The target was a bacterial malate dehydrogenase: MAKKALVKLNKQNLSFDNDRGQNLKLLNINPNSMNLDVAIYEKNLFIKNSTIAFAHIPKKLKAKIKPLC

The starting antibody Fv, numbered sequentially along each chain, was: VH: EVQLQQSGAELVKPGASVKLSCKASGYTSTDYLMYWVKQRPGQGPEWIGEIHVGKGVTKFNEKFKSKATLTVDKSSSTAYIQLSSLTSEDSAVYYCSSDDSPPGTVSAFEYWGQGTTLTVSS VL: DVVMTQTPKFLLVSAGDRVTITCKASQSVESFLAWYQQKPGQSPKLLIYYASIRHTGVPDRFTGSGYGTDFTFTISAVQAEDLAVYFCQQYLSYPLTFGGGTKLEIK

The two are predicted to dock like this:
């Protein structure tokens, strides 16, 4: 089974807000693991980078991202 | 294409201060971060801190917080680092660096200036 | 602070050899790891980011892999022009930290 390359998402300008008041901007998805790399912001200030699972993003974004994988 | 041009080499005495510059070209906005890096011979680089060019907001490595001051002149797209109370430990090459990530996001350092050599000699 | 430990510190190899450099993080940096090449007298050059993505224009012989704490950088067939110091860097969280570097020399 061939490994798929990371899919870059940063130019698609996709983001969402979580329950902690943070905005998460989607950077990449790994189609093999279905993990996303995100940048986390609070009050428009960058806090840190992070990796999150595809299952944890809003359904609207899942629908946009899954066909790219 | 983004290019970073740094000021020339400096030879200074202990106890003095010095201000080094980094002029950016090729950006279409001021919505980006400029990083500063110290590298002594034979050692890995050390991140000093960063400044958001448009907003002037800074973040520092705690190790350098009392040593370094970061400023920016956004009209000329020029960032500055001032190093105070210089000692021989401050002798190093100083780089500015930036990236092409989403605005205000920390990412890998894609663009590097040519470096400025600072020599602190008694 | 996340401490990045590189091994080995020095390599002397022949052209055509396979080179492997390891970077270990003191705590997980997930996939947020970059590799740089610094040729003598030059500023660093970004080769790899997100642990495995080659930056634009970087030859295929340079590869990176890993996740979490253990990362590997490989040159599949070393060329004379690859003489440089190589170092890793994490950018998951502040403070941003670099490895100590690996000096590569070719016989």
């Amino acid at each position: 089974m061939a490994k798929k390359a990371l899919v870059k998402l940063n130019k698609q300008n996709l983001s969402f807000d979580n329950d902690r008041g943070q905005n998460l901007k989607l950077l990449n998805i790994n189609p093999n693991s279905m993990n996303l790399d995100v940048a986390i912001y609070e009050k428009n200030l960058f806090i840190k980078n992070s990796t999150i699972a595809f299952a944890h993003i809003p359904k609207k974004l899942k629908a946009k991202i899954k066909p790219l994988c | 294409e983004v290019q970073l041009q740094q000021s020339g080499a400096e030879l200074v005495k202990p106890g003095a201060s010095v201000k080094l510059s980094c002029k950016a070209s090729g950006y279409t906005s001021t919505d980006y971060l400029m990083y500063w890096v110290k590298q002594r011979p034979g050692q890995g680089p050390e991140w000093i801190g960063e400044i958001h060019v448009g907003k002037g907001v800074t973040k520092f490595n705690e190790k350098f917080k009392s040593k370094a001051t970061l400023t920016v002149d956004k009209s000329s797209s020029t960032a500055y680092i001032q190093l105070s109370s210089l000692t021989s430990e401050d002798s190093a090459v100083y780089y500015c660096s930036s990236d092409d990530s989403p605005p205000g996001t920390v990412s890998a350092f894609e663009y590097w200036g040519q470096g400025t050599t600072l020599t602190v000699s008694s | 602070d996340v401490v990045m430990t590189q091994t080995p510190k020095f390599l002397l190899v022949s052209a055509g050899d396979r080179v492997t450099i390891t970077c270990k993080a003191s705590q997980s940096v997930e996939s947020f790891l970059a590799w740089y090449q610094q040729k003598p007298g030059q500023s660093p050059k970004l080769l790899i980011y997100y642990a495995s993505i080659r930056h634009t224009g970087v030859p295929d012989r340079f590869t990176g892999s890993g996740y979490g704490t253990d990362f590997t950088f490989t040159i599949s067939a070393v060329q004379a022009e690859d003489l440089a110091v190589y170092f890793c860097q994490q950018y998951l969280s502040y403070p941003l930290t670099f490895g100590g570097g690996t000096k590569l020399e070719i016989k």

All structures and binding effects described here were predicted by computation, not measured.

## Heavy V106I, light E30R and L92S

Heavy V106I with light E30R and L92S was predicted to bind more loosely than the starting design. Heavy V106 had packed against target F46, light E30 had hydrogen-bonded to target T51, and light L92 had paired backbones with target N49. The variant had no reliable pose, leaving the cause unresolved.

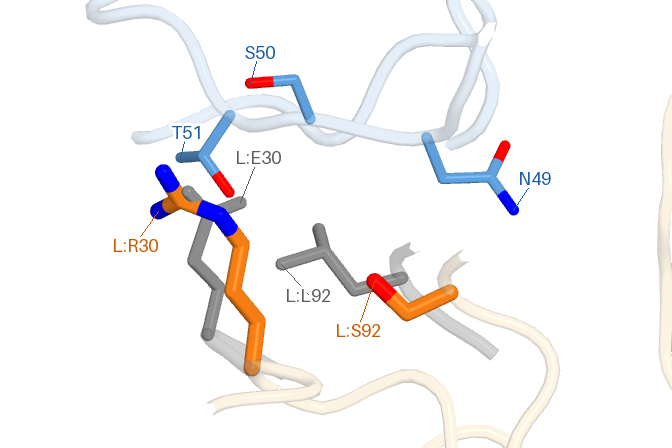
Light E30R and L92S near target N49, S50 and T51, with old side chains gray, new ones orange and target residues blue. Throughout, dashed lines are the polar contacts of just the one model drawn; the text counts only contacts that most of the models share.

## Light Y91F

Light Y91F was expected to leave binding about the same. This CDR-L3 residue hydrogen-bonded to target N49 through its backbone, a bond that survived removal of the hydroxyl. Heavy-chain contacts appeared with target N10, K11 and A39, without evident benefit, and the starting design was kept.

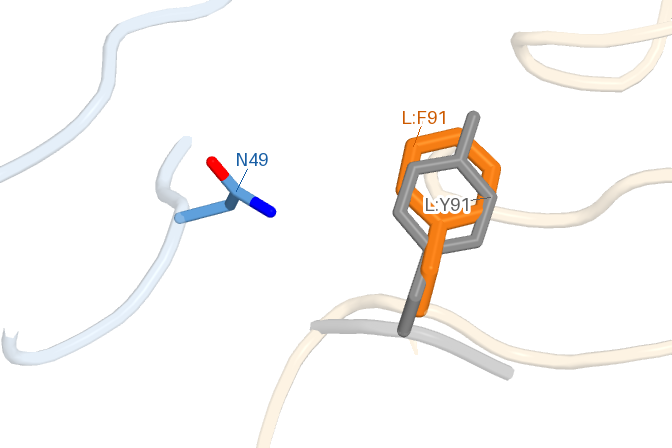
Light Y91F beside target N49.

## Heavy T105L and light L92P

With heavy T105L and light L92P, predicted affinity decreased. No dependable pose emerged. Leucine lacked the hydroxyl of heavy T105, which had hydrogen-bonded to target Y41, and proline lacked a backbone NH where light L92 had paired with target N49. Either loss could have mattered.

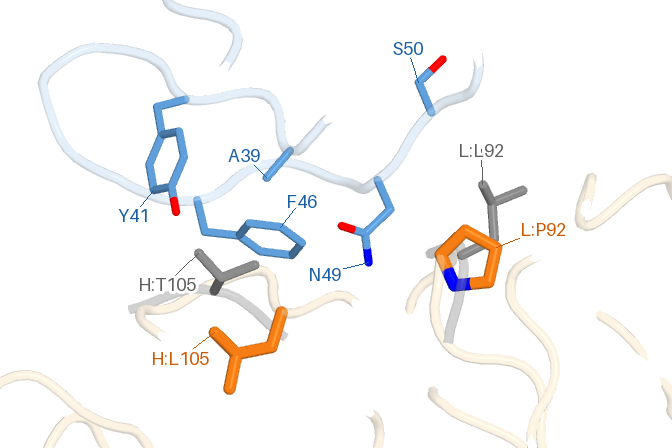
Heavy T105L and light L92P overlaid on the earlier pose, near target Y41, F46 and N49.

## Heavy D100Y, light E30K and L92S

For the variant with heavy D100Y, light E30K and light L92S, modelled affinity declined. Its placement was uncertain. Heavy D100 had made no steady target contact, whereas light E30 had bonded to target T51. Lysine cannot accept hydrogen bonds as a carboxylate does, a possible explanation, although the change was not isolated.

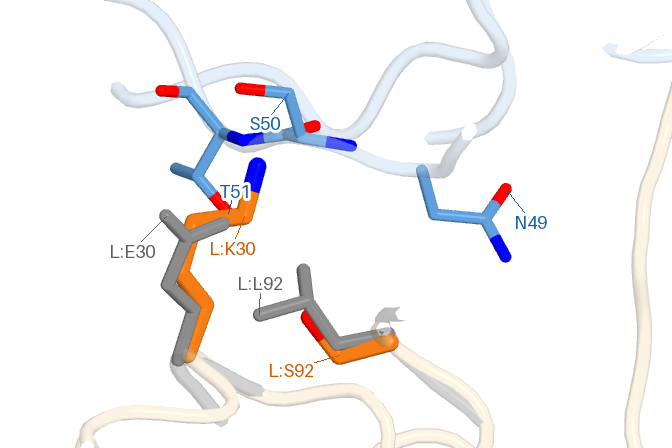
Light E30K and L92S overlaid on the earlier pose, near target N49, S50 and T51.

## Light F32Y

Light F32Y was predicted to bind more loosely than the working design. In CDR-L1, the phenylalanine had rested against target D37, N49 and S50. One added hydroxyl left the model without a trustworthy pose, suggesting that this polar patch preferred a plain ring.

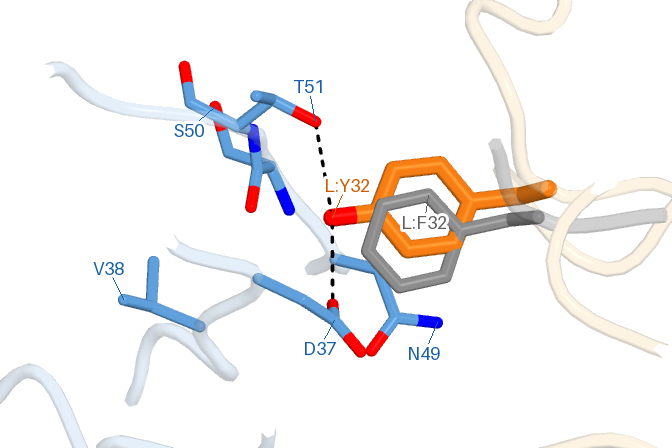
Light F32Y among target D37, N49, S50 and T51.

## Heavy G104A, light F32M and Y91N

Heavy G104A with light F32M and Y91N was expected to weaken binding. Heavy G104 had only grazed target Y41 and F46, while both light-chain residues had met target N49. Losing the aromatic rings or stiffening CDR-H3 might have disturbed the fit, but no clear pose was available to tell.

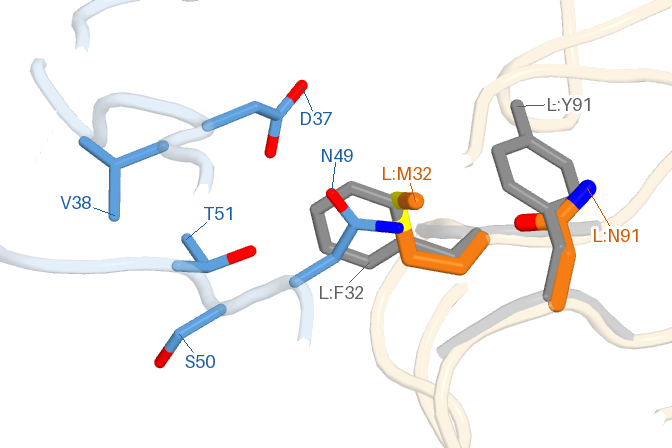
Light F32M and Y91N overlaid on the earlier pose, near target D37, N49 and S50.

## Heavy P102V

As a result of heavy P102V, predicted affinity increased greatly. The CDR-H3 proline had packed against target K25 and L27; valine kept L27 and reached N10 instead of K25. Heavy G104 gained a backbone hydrogen bond to target Y41, while heavy T105 and V57 met target A39 and L45, respectively. Removing the proline ring plausibly let the loop settle while preserving nonpolar contact. This became the working design.

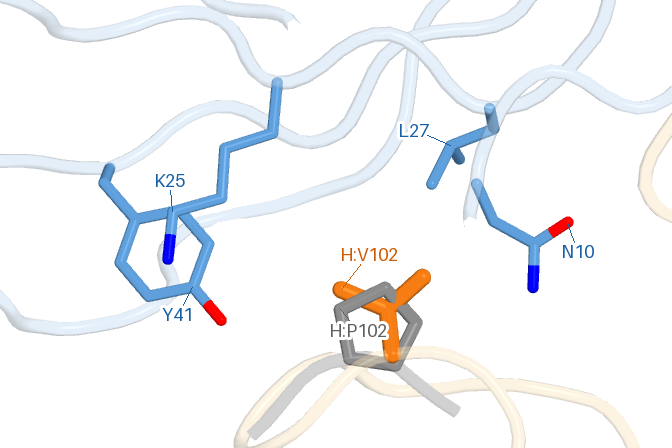
Heavy P102V near target N10, K25, L27 and Y41.

## Heavy G104F, T105K and light Y50F

For the variant combining heavy G104F and T105K with light Y50F, computed affinity declined sharply. Both heavy-chain residues had hydrogen-bonded to target Y41, and light Y50 had lain against target L6, N28 and D37. Bulky replacements may have crowded CDR-H3, but the pose was too uncertain to confirm this.

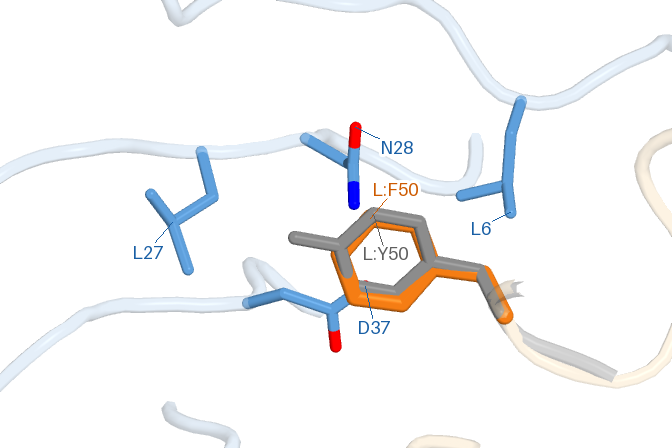
Light Y50F overlaid on the earlier pose, near target L6, N28 and D37.

## Light E30D and L92S

Light E30D with L92S was predicted to bind more tightly than the working design. The shorter aspartate retained packing and a hydrogen bond to the backbone at target T51. Serine preserved the backbone pairing with target N49 and replaced leucine's packing with another hydrogen bond to that backbone. Short polar groups apparently suited this strand, although heavy K55 lost its bond to target N44. Both changes were carried forward, their separate contributions unknown.

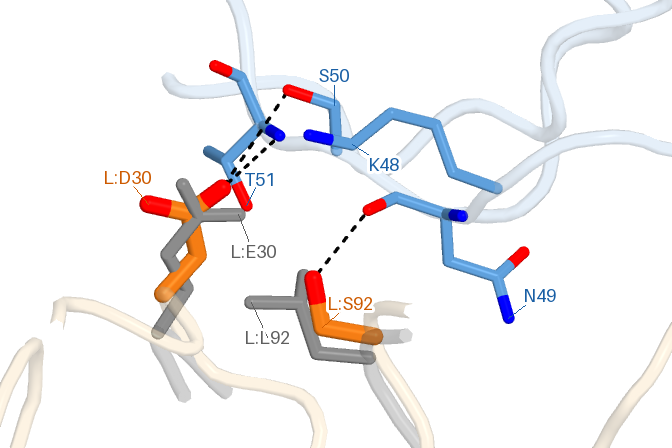
Light E30D and L92S along target N49, S50 and T51.

## Light D30K and F32Y

Light D30K with F32Y was expected to weaken binding severely. No credible pose remained. The variant removed the carboxylate facing target T51 and repeated the tyrosine substitution that had been unfavorable alone, so the lysine's share could not be separated.

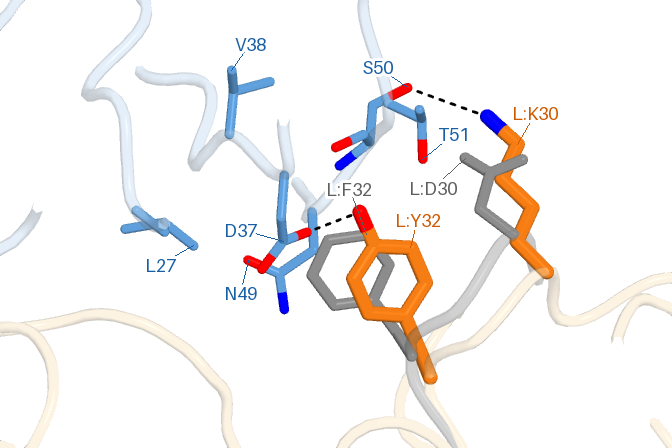
Light D30K and F32Y near target D37, N49, S50 and T51.

## Light F32Y and Y49R

With light F32Y and Y49R, modelled affinity fell steeply. Light Y32 did form hydrogen bonds with target D37, S50 and T51, but light S31 lost its bond to target D37, and heavy P103 its bond to target Y41. In the framework, light Y49 had bonded to target K8; arginine made no lasting contact, perhaps repelled by the like charge. The new bonds evidently did not compensate.

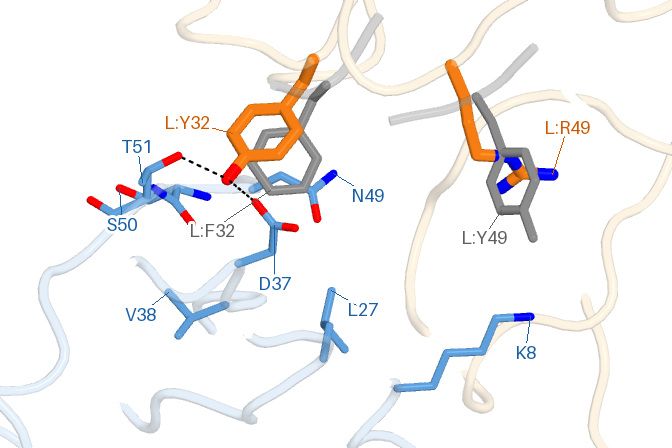
Light F32Y and Y49R near target K8, D37, S50 and T51.

## Light Y91F revisited

For light Y91F, now made on the updated working design, predicted affinity declined. The backbone bond to target N49 persisted, but heavy G104 and T105 lost their backbone bonds to target Y41. A previously neutral change thus seemed to act indirectly, through the seating of CDR-H3.

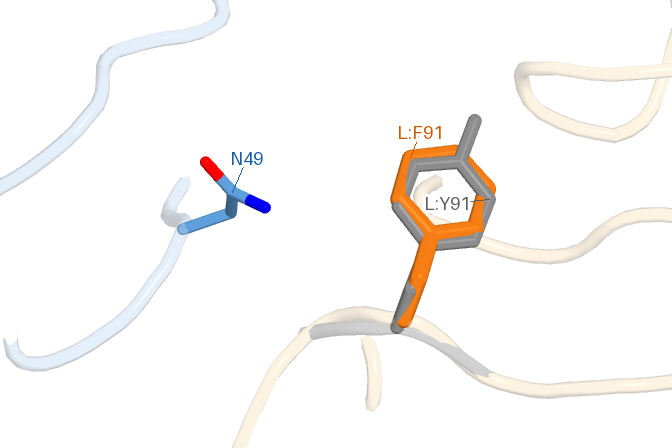
Light Y91F next to target N49.

## Heavy V106A, light Y50A and S92D

Heavy V106A with light Y50A and S92D was predicted to bind far more loosely than the working design. The model could not place it reliably. The alanines removed side chains that had packed against target F46 and against target L6, N28 and D37, while aspartate put a charge beside target N49. Any of these could have contributed.

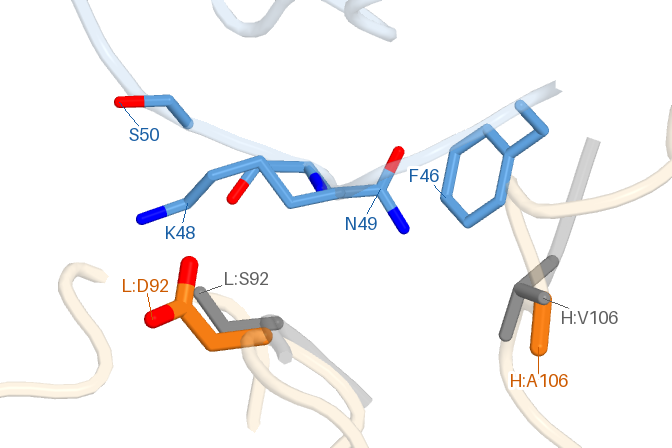
Heavy V106A and light S92D overlaid on the earlier pose, near target F46, K48 and N49.

## Heavy V106N and light Y94V

Heavy V106N with light Y94V was expected to weaken binding. The pose shifted: heavy N106 abandoned target F46 and N49 and merely brushed target N10. Light V94 still packed against target F46 and I47 and gained backbone pairing with I47, but other CDR-H3 contacts with target L27, A39 and Y41 disappeared. A polar amide may have been a poor partner for the F46 ring.

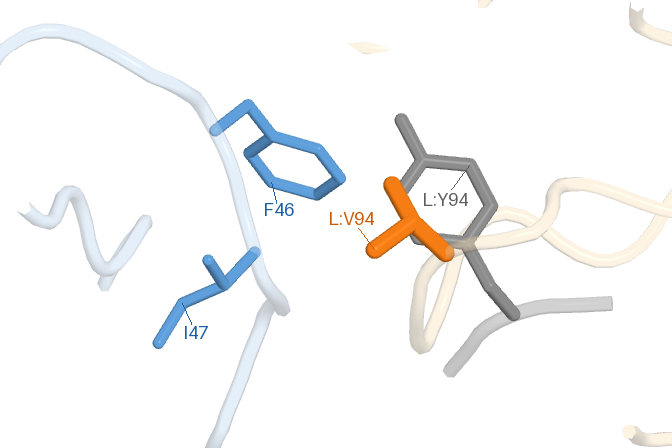
Light Y94V beside target F46 and I47.

## Light S92Y

As a result of light S92Y, computed affinity decreased sharply. Tyrosine kept the backbone pairing with target N49, packed against target K48 and N49, and hydrogen-bonded to K48. It gave up serine's additional bond to the N49 backbone, which suggested that a small, well-placed hydroxyl was worth more here than a larger contact surface.

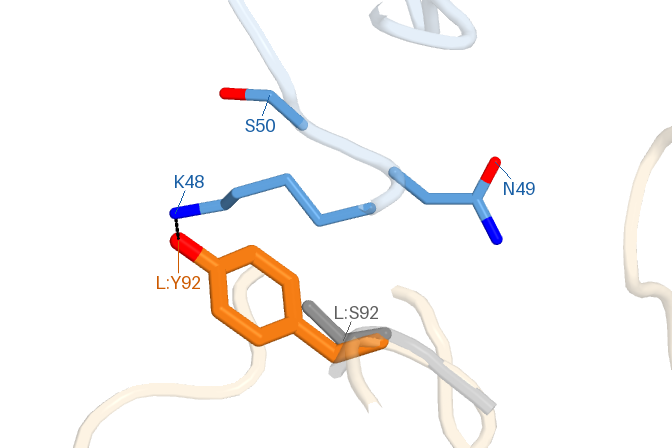
Light S92Y beside target K48, N49 and S50.

## Heavy D99N, light I53L and Y91F

For the variant with heavy D99N, light I53L and light Y91F, predicted affinity improved. Heavy position 99 had no steady target contact before or after, light L53 packed against target L6 as isoleucine had, and light F91 kept the bond to target N49. Heavy T105 lost touch with target A39, and light Y50 lost a bond to target N28. These contacts did not explain the gain. All three changes entered the working design.

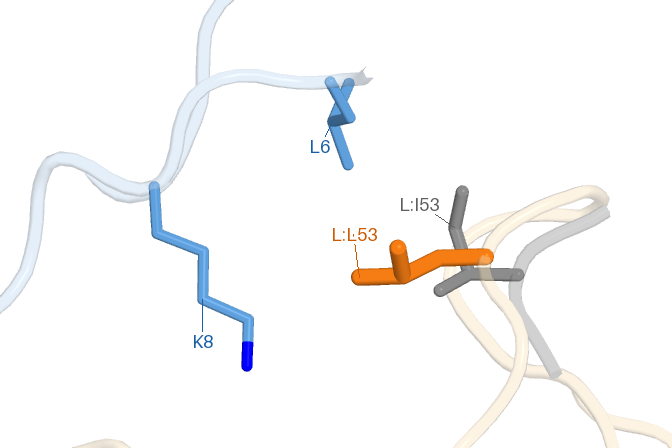
Light I53L near target L6 and K8.

## Light Y50I

Light Y50I was predicted to bind more loosely than the working design. The CDR-L2 tyrosine had spread across target L6, N28 and D37, whereas isoleucine hardly reached them. A broad ring seemed to span this surface better than a compact, branched side chain.

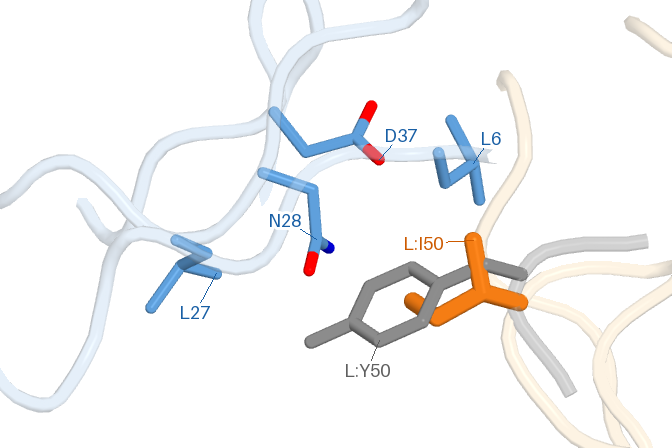
Light Y50I near target L6, L27, N28 and D37.

## What the predictions favored

The best design carried heavy D99N and P102V with light E30D, I53L, Y91F and L92S. It had a confidently modelled interface and was predicted to bind far better than the starting design.

Its sequence was: VH: EVQLQQSGAELVKPGASVKLSCKASGYTSTDYLMYWVKQRPGQGPEWIGEIHVGKGVTKFNEKFKSKATLTVDKSSSTAYIQLSSLTSEDSAVYYCSSNDSVPGTVSAFEYWGQGTTLTVSS VL: DVVMTQTPKFLLVSAGDRVTITCKASQSVDSFLAWYQQKPGQSPKLLIYYASLRHTGVPDRFTGSGYGTDFTFTISAVQAEDLAVYFCQQFSSYPLTFGGGTKLEIK

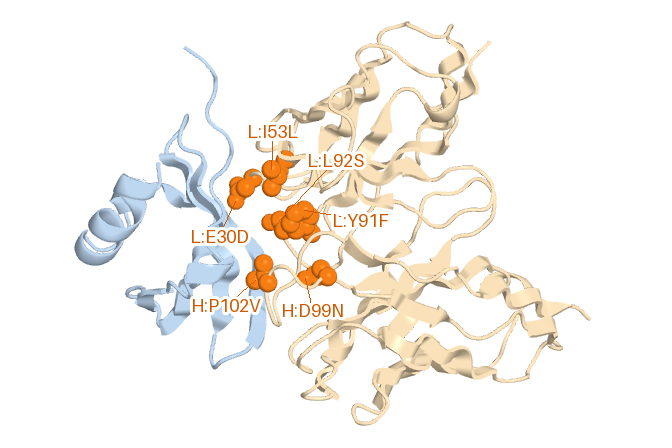
The whole final complex, with the target pale blue, the binder pale orange and side chains that differ from the start as orange spheres.

On the heavy chain, the predictions favored valine over proline at 102, against target N10 and L27, the clearest gain from a single change. Glycine at 104 and threonine at 105 supplied hydrogen bonds to target Y41, while T105 and nonpolar V106 packed against target F46. Replacements at 104 to 106 all fared worse, though each came with other changes.

On the light chain, they favored short polar side chains along the target's N49 to T51 strand: aspartate at 30 and serine at 92, adopted together. Backbone groups at light 91 and 92 and heavy 106 also held target N49. Aromatic rings suited the neighboring surfaces, with light F32 over target D37, N49 and S50, and light Y50 across target L6, N28 and D37. Light S31 and Y49 bonded to target D37 and K8, respectively, and light L53 covered target L6. The value of phenylalanine at light 91 depended on the surrounding sequence.

The clearest things to avoid were tyrosine at light 32 or 92 and isoleucine at light 50. Positive charges at light 30 or 49 were also suspect, although never tested alone. Additional contacts did not by themselves ensure tighter predicted binding, particularly when existing hydrogen bonds to target Y41 or N49 were lost.